# Mutations in an antibody Fv against a Geobacter phage protein

The target is a phage protein from an unclassified Geobacter.

Target sequence: MDLLSQDNVDQFRAAMRSVTDTFHKSPVTLRRASGEEIDLLAGLKPDDQEDYSVVHGERYVRDAHSEMVERWVVSFNRDYLAAQGLMDPETGEPLINPDDWIVIKGKRFAIIELTDRGLFRGIPILLKLIVQR

Starting Fv, with heavy (HC) and light (LC) chains each numbered sequentially: VH: EVQLVESGGDLVKPGGSLKLSCAASGFTFSDHFMSWVRQTPDKRLEWVATIFPEINYAYYPDSVKGRFTISRDNAKNTLYLQMSSLKSEDSAMYYCARHESSPTRPLDYWGQGTLVTVSA VL: DIVMTQSPSSLTVTAGEKVTMSCTSSQSLGFSSSSNKLITWYQQKPGQPPKVLIYWVSKRYSGVPDRFTGSGSGTDFTLTISSVQAEDLAVYYCQNGQPSKSTFGGGTKLELK

In silico complex, binder last:
């Protein structure tokens, strides 16, 4: 099996796109500093860092209710973002600015991290954001 | 005009504790992420802590995690750094600094610093 | 940890010369160039705190003269001063500005002959 074949890469991308289209159903909004808003569907998971900062013996406890979640993992398929016009076609860079906000359930979250994920033969398939409020 | 004024720097012995303060004025303090950055005697800059504007979450590097606590009082426009278990490596000028609008934006205003010396 | 390496550690130049200094990160944060977009350059004059010059690799902060330019991609970044003036004598620091894991370079000292 030639794992470096372009056909194998394309087949894997198509399979991953199908998977993420099935499971990335959580509505989020990308809000630009300009005020422009772009509605998207994402993979959305609370960042279950049960860790907390201890301040003078106090603990910051994560709330189990989704309305009280303060930190999320937000996932997009890169081909999905391209279809939304959110990937630079020449550079392959996501058109998501570091000072953009992600709005989840009416609350805005700052982008803390943005990384490529789901590499296949060195080609990233997913984009993962860590967002926090 | 934006102003940040640090205070509380002192000479302390190893293992000691110290609390730094930063008085902020000239901007809406409660809208901004705030950081402490220190400059060691060899002039290296080291990020120490960042705190969120309205929720008391904070980030720390491993070198100070568990020993330092950043906090803020938005009603008093004051940022704090509680330091404990101080080591000689913690000797530095400690700067209070403001993030422009989000934590990915630069530290656009810095205070004059307050000097901490940890020596036997 | 991301190590930011600056070179040279010092430069001595004549007023009006073009100066270039470099900043190299020990790794890209994953496979997205956006993590390298948080490269910030600060200027620190003697007896003063640092002052921001350039953020997001190449964006000039408000009020910064246009003789200061930032560039770079991947792991390699540069600050260029197109015509050095006496008030530019300072130490210049680059920073990986990622919010939870920020690190600074060791600095480049600019001196005038």
């Amino acid at each position: 099996m030639d794992l470096l074949s372009q056909d194998n890469v394309d087949q894997f991308r198509a399979a991953m796109r199908s998977v993420t289209d099935t499971f990335h159903k959580s509505p989020v909004t990308l809000r630009r500093a300009s005020g422009e808003e772009i509605d998207l569907l994402a993979g959305l998971k609370p960042d279950d860092q049960e860790d907390y900062s201890v301040v003078h013996g106090e603990r910051y406890v994560r709330d189990a209710h989704s309305e009280m979640v303060e930190r999320w993992v937000v996932s997009f398929n890169r081909d999905y973002l391209a279809a939304q016009g959110l990937m630079d076609p020449e550079t392959g860079e996501p058109l998501i600015n570091p000072d953009d906000w992600i709005v989840i359930k009416g609350k805005r979250f700052a982008i803390i991290e943005l990384t490529d994920r789901g590499l296949f033969r060195g080609i990233p398939i997913l984009l993962k954001l860590i967002v926090q409020r | 005009e934006v102003q940040l004024v640090e205070s509380g720097g002192d000479l302390v012995k190893p293992g000691g504790s110290l609390k730094l303060s930063c008085a902020a004025s000239g901007f809406t303090f409660s809208d901004h992420f705030m950081s402490w950055v220190r400059q060691t005697p060899d002039k290296r800059l080291e990020w120490v802590a960042t705190i969120f504007p309205e929720i008391n979450y904070a980030y720390y590097p491993d070198s100070v995690k568990g020993r330092f606590t950043i906090s803020r009082d938005n009603a008093k426009n004051t940022l704090y750094l509680q330091m404990s278990s101080l080591k000689s490596e913690d000797s530095a000028m400690y700067y209070c600094a403001r993030h422009e609008s989000s934590p990915t934006r630069p530290l656009d205003y810095w205070g004059q610093g307050t000097l901490v010396t940890v020596s036997a | 940890d991301i190590v930011m390496t600056q070179s040279p550690s010092s430069l001595t130049v004549t007023a009006g010369e073009k100066v270039t200094m470099s900043c190299t990160s020990s790794q890209s944060l994953g496979f997205s160039s956006s993590s390298n977009k948080l490269i910030t350059w600060y200027q620190q004059k003697p007896g003063q705190p640092p002052k921001v010059l350039i953020y997001w690799v190449s964006k000039r902060y408000s009020g910064v003269p246009d003789r200061f330019t930032g560039s770079g991609s991947g792991t390699d970044f540069t600050l260029t001063i197109s015509s050095v003036q006496a008030e530019d004598l300072a130490v210049y620091y680059c920073q990986n500005g990622q919010p939870s894991k920020s690190t600074f370079g060791g600095g480049t000292k600019l001196e005038l002959k």

All structures and binding outcomes here are computed predictions, not experimental measurements.

## HC T104N + LC S32L

HC T104 in CDR-H3 rests on target P98 and hydrogen-bonds to its backbone, while LC S32 in CDR-L1 contacts target T115 and D116. Predicted affinity rises, and this variant becomes the working design. N104 keeps the P98 contacts and adds a hydrogen bond to the target I111 backbone, whereas L32 only grazes target L114. The amide's bridging of backbone segments may help, but neither mutation is tested alone.

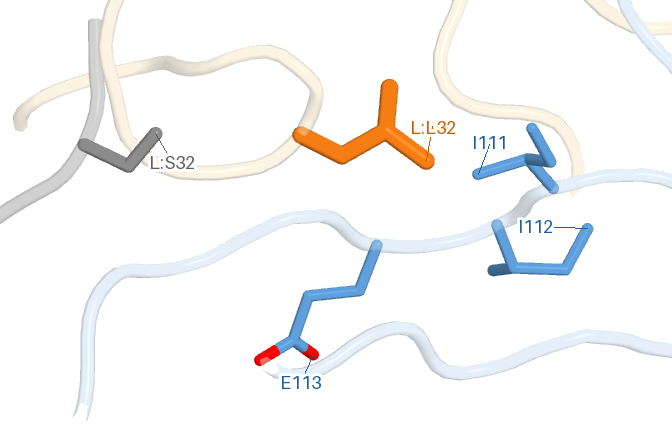
LC S32L near target I111, I112 and E113, with the old binder overlaid on the new pose (old side chain gray, new orange, target blue). Each close-up shows one of several predicted models, with close polar atoms joined by dashes; some don't hold up in repeat predictions, and the text doesn't count them.

## HC I55W + HC R105H

HC I55 in CDR-H2 lies against target R133, and HC R105 in CDR-H3 forms a salt bridge with target D99. The variant comes out behind in the prediction and is set aside. W55 finds no stable contact, and the largely neutral H105 touches D99 without a salt bridge. Either loss could be responsible.

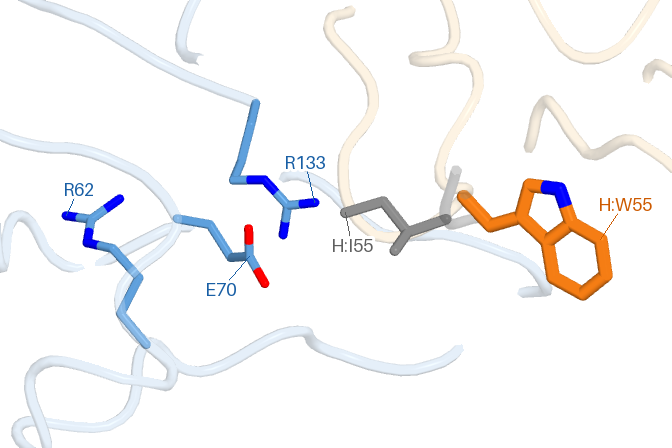
HC I55W with target R62, E70 and R133.

## LC W56R

LC W56 in CDR-L2 lies against target P98 and D99. Predicted affinity falls sharply, so tryptophan stays. R56 still touches P98 and gains a salt bridge with D99, while HC S102 shifts from D99 to target W101. The charge pair apparently cannot replace a broad aromatic face against this loop.

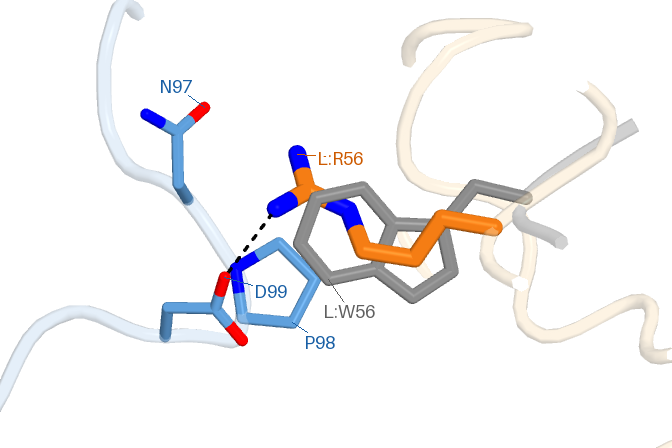
LC W56R with target N97, P98 and D99.

## LC S34Y

LC S34 in CDR-L1 has no stable target contact. Predicted affinity is essentially unchanged, and the mutation is not kept. Y34 contacts target P94, P98 and L114 and hydrogen-bonds to the I96 backbone. However, the pose shifts and HC Y57 leaves target E70, which may offset these gains.

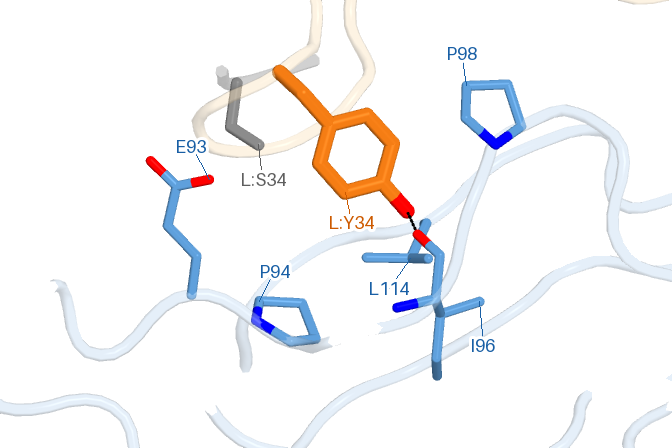
LC S34Y with target E93, P94, I96, P98 and L114, the old binder overlaid on the new pose.

## HC S102G + LC S33A

HC S102 in CDR-H3 touches target D99, while LC S33 in CDR-L1 has no steady partner in the working design. This variant is a much poorer predicted binder and is dropped. A33 reaches target E93, but G102 loses D99. Glycine may also loosen CDR-H3, although the mutations' separate effects are unknown.

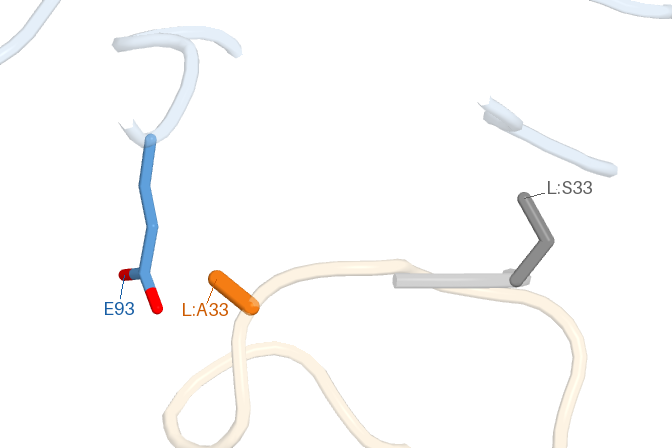
LC S33A with target E93, the old binder overlaid on the new pose.

## HC R105Y + LC S33A

HC R105 pairs with target D99, and LC S33 lacks a stable contact. Predicted affinity decreases, and neither mutation is retained. Y105 hydrogen-bonds to D99, A33 touches target E93, and HC S102 loses D99. As with histidine, the salt bridge disappears, suggesting a preference for positive charge at HC 105, though both variants carry a second mutation.

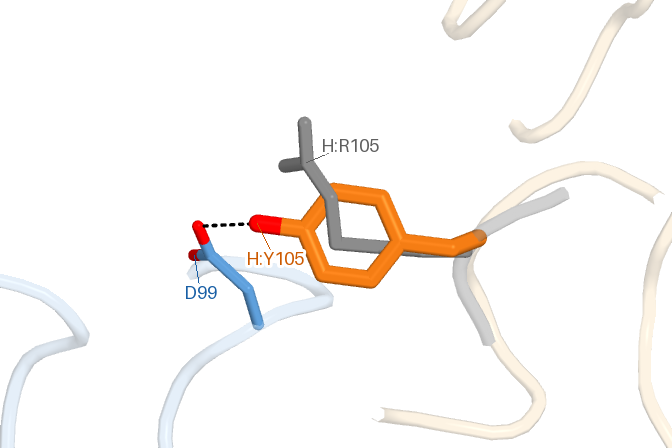
HC R105Y with target D99.

## LC S33Y

LC S33, still without a steady partner, becomes tyrosine. The variant comes out about level in the prediction, so serine remains. Y33 hydrogen-bonds to target R78 and D116 and lies against E93, P94, L114 and L127, while HC Y57 loses target Y52. The contacts do not explain why this larger footprint brings no gain.

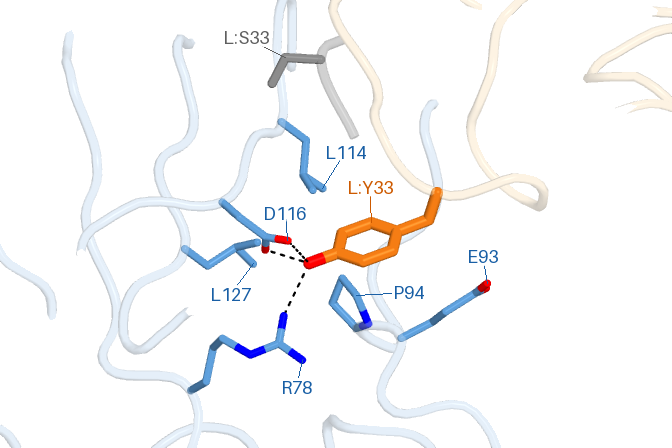
LC S33Y with target R78, E93, P94, L114, D116 and L127.

## HC F33Y

HC F33 in CDR-H1 only brushes target W101. The mutation is computed to be roughly neutral and is not adopted. Y33 settles against W101, and HC Y57 trades target Y52 and E70 for Q132. The added hydroxyl makes no hydrogen bond to the target, so either aromatic ring seems adequate.

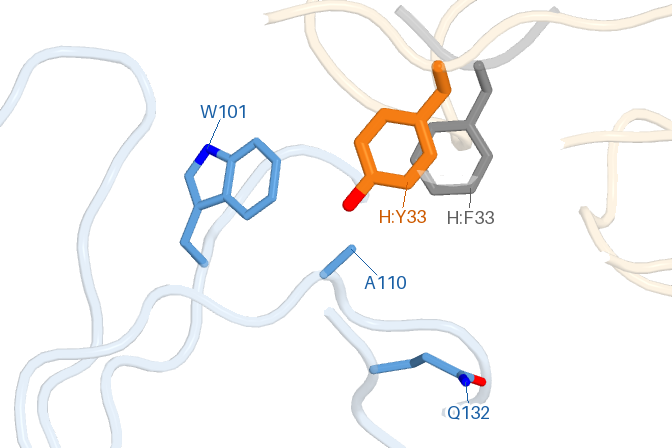
HC F33Y with target W101, A110 and Q132.

## HC N104L

HC N104 hydrogen-bonds to the backbone of target P98 and I111. Replacing it is computed to be strongly unfavorable, and asparagine stays. The variant has no reliable pose from which to read contacts. Leucine resembles asparagine in size but, unlike asparagine or threonine, cannot form side-chain hydrogen bonds, so this position probably needs a polar group.

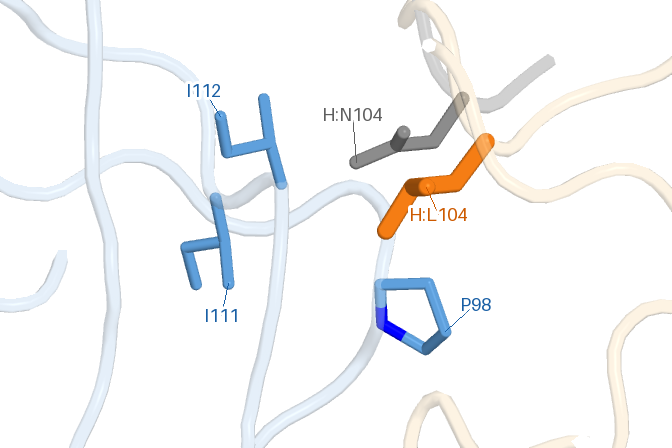
HC N104L with target P98, I111 and I112.

## HC Y57Q + LC L38F

HC Y57 in CDR-H2 contacts target Y52, R62 and E70, and LC L38 in CDR-L1 rests on target P98. Predicted affinity falls steeply, and the pair is discarded. The model cannot place this variant with confidence. Losing the HC ring or crowding P98 with phenylalanine could each account for the result.

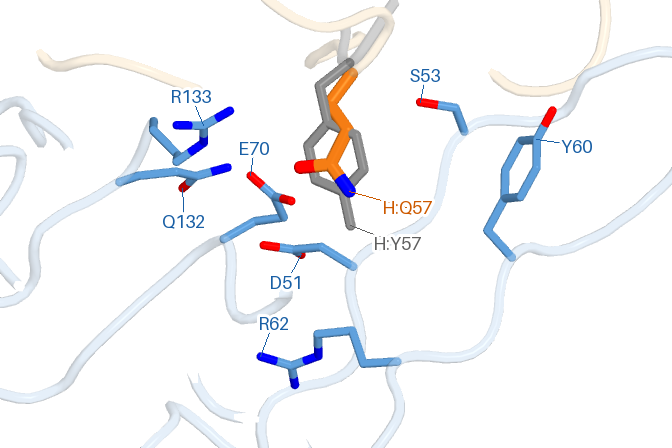
HC Y57Q with target D51, S53, Y60, R62, E70, Q132 and R133.

## LC L29S

LC L29 in CDR-L1 makes no lasting contact with the target. The variant comes out ahead in the prediction and becomes the working design. S29 makes none either, but LC S33 now touches target E93, and HC Y57 moves from target Y52 and E70 to Q132. The effect is presumably indirect, perhaps through the shape of CDR-L1.

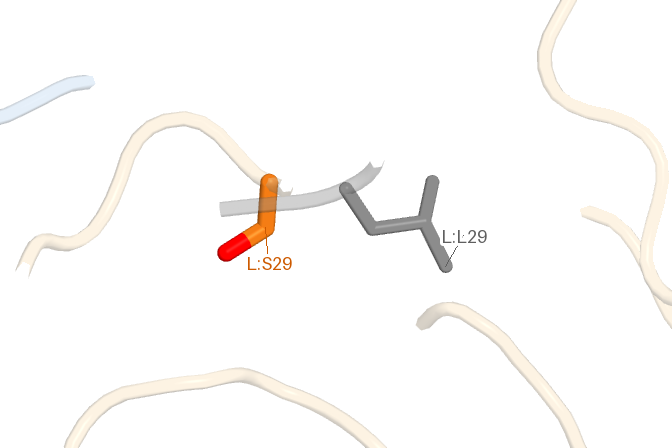
LC L29S, with no target residue close enough to be drawn.

## HC F33Y + LC F31D

HC F33 now rests on target W101, and LC F31 in CDR-L1 sits among target P98, I111, I112 and L114. Predicted affinity decreases greatly, so both phenylalanines stay. Y33 only skims W101 and A110, D31 loses its hold, and the pose shifts, breaking the backbone hydrogen bond between LC G30 and target L114. Since F33Y alone was neutral earlier, the likelier cause is replacing a ring with a charge at this hydrophobic patch.

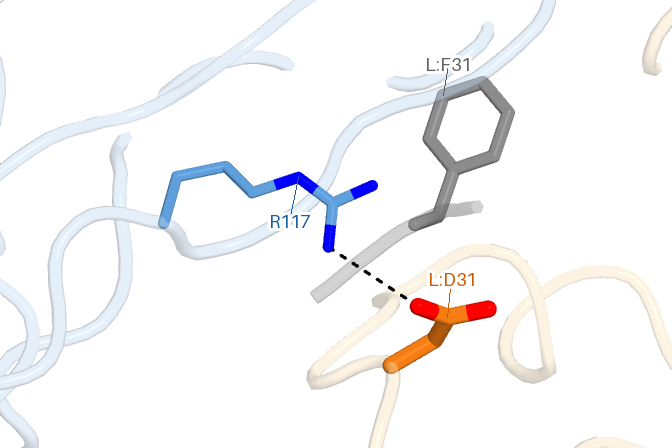
LC F31D with target R117, the old binder overlaid on the new pose.

## HC S102R + LC G30V

HC S102 touches target D99, and LC G30 in CDR-L1 pairs backbone to backbone with target L114. The variant is a far poorer predicted binder and is not pursued. Its pose is too uncertain to interpret. Arginine may not fit the serine's space, or branched valine may distort the backbone that meets L114.

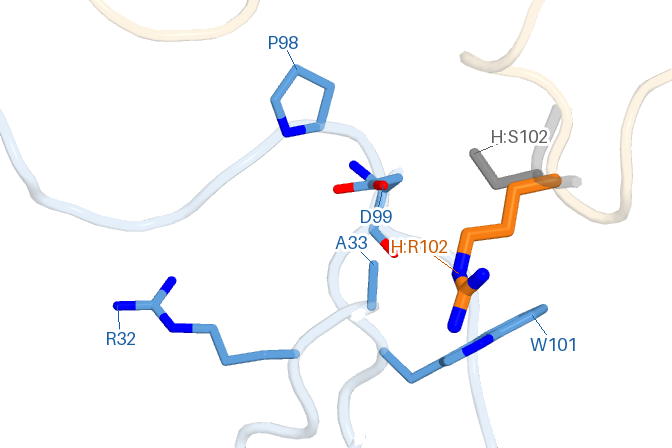
HC S102R with target R32, A33, P98, D99 and W101.

## LC N36D

LC N36 in CDR-L1 touches target P98 and hydrogen-bonds to the I96 backbone. Predicted affinity falls, and asparagine is kept. D36 has no stable contact, the pose shifts, and LC G30 and F31 both lose target L114. Aspartate lacks the amide's hydrogen-bond donor and may be repelled by this acidic target loop.

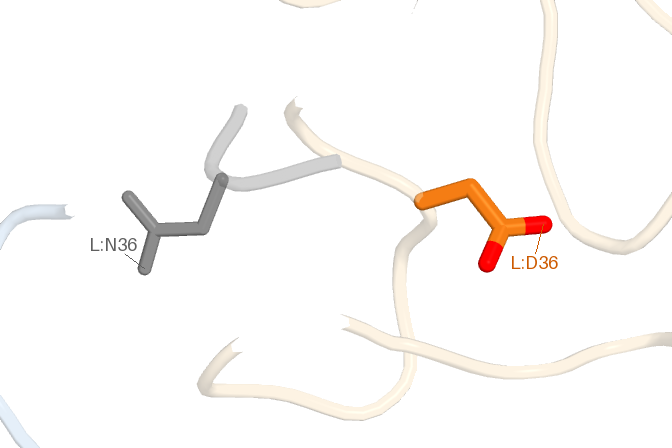
LC N36D, with the old binder overlaid on the new pose and no target residue close enough to be drawn.

## LC S33L + LC N36K

LC S33 now hydrogen-bonds to target E93, and LC N36 contacts target P98 and the I96 backbone. The combination is computed to be unfavorable and is left behind. L33 only grazes E93 and P94, while K36 keeps P98 but hydrogen-bonds to N97 instead of I96. LC L32 also loses target P94 and L114. Both original hydrogen bonds are gone, and either could matter.

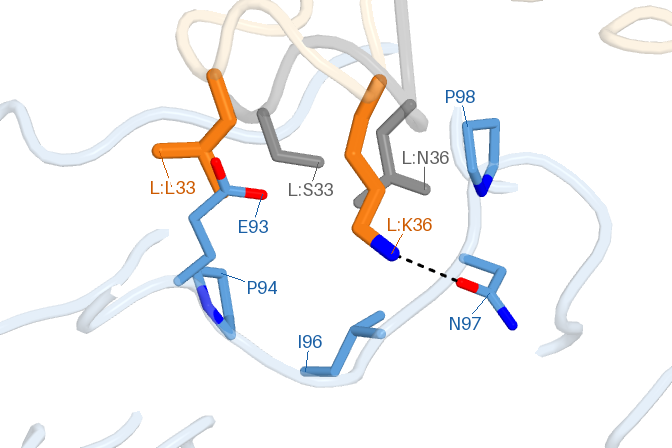
LC N36K and S33L with target E93, P94, I96, N97 and P98.

## HC I55T + HC Y57F

HC I55 lies against target R133, and HC Y57 against target S53 and Q132. Predicted affinity increases, making this the working design. T55 keeps R133, hydrogen-bonds to its backbone and also touches target E70. F57 retains Q132, although HC Y59 loses its hydrogen bond to that residue. A small polar side chain plausibly suits the target's C-terminus, but the gain cannot be assigned to either mutation.

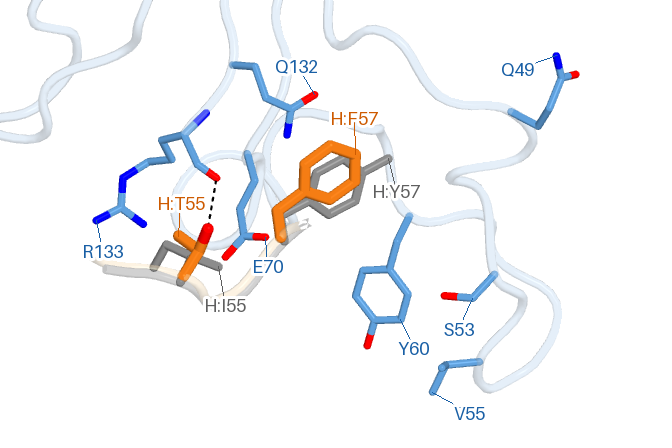
HC Y57F and I55T with target Q49, S53, V55, Y60, E70, Q132 and R133.

## The final design

The best design carries HC I55T + Y57F + T104N and LC L29S + S32L. It is a much better predicted binder than the starting Fv, with a confidently modelled interface.

Final sequence: VH: EVQLVESGGDLVKPGGSLKLSCAASGFTFSDHFMSWVRQTPDKRLEWVATIFPETNFAYYPDSVKGRFTISRDNAKNTLYLQMSSLKSEDSAMYYCARHESSPNRPLDYWGQGTLVTVSA VL: DIVMTQSPSSLTVTAGEKVTMSCTSSQSSGFLSSSNKLITWYQQKPGQPPKVLIYWVSKRYSGVPDRFTGSGSGTDFTLTISSVQAEDLAVYYCQNGQPSKSTFGGGTKLELK

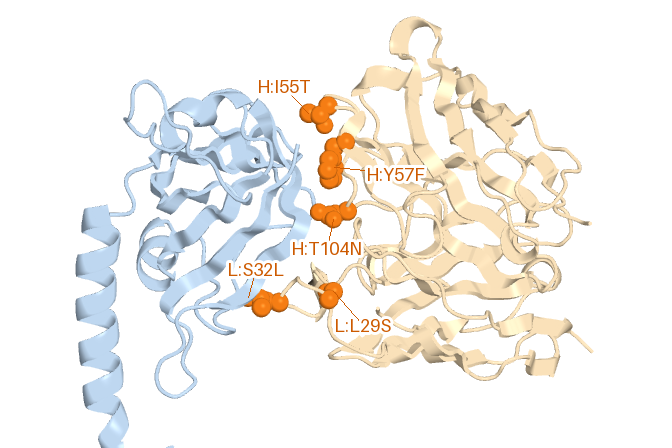
The final complex, with the target pale blue, the binder pale orange and side chains that differ from the start as orange spheres.

## What the predictions favor against this target

The interface centers on the target's P98–D99 loop and I111–L114 strand segment. Here the predictions favor a backbone-binding amide at HC 104, an amide at LC 36, and aromatic rings at LC 31 and LC 56. Evidence from paired mutations, which is less certain, supports arginine and serine at HC 105 and 102 facing D99, glycine at LC 30 against L114, and leucine at LC 38 on P98.

At the target's C-terminal Q132 and R133, the favored combination is a small polar residue at HC 55 with an aromatic at HC 57. HC F52 also lies against these residues, and HC E54 forms salt bridges with target R108 and R133, but neither position is varied. Away from the contacts, serine is preferred to leucine at LC 29.

The predictions argue against a nonpolar side chain at HC 104, acidic residues at LC 31 or 36, and trading LC W56 for a salt bridge. Tyrosine at LC 33, LC 34 or HC 33 adds contact without improving predicted affinity.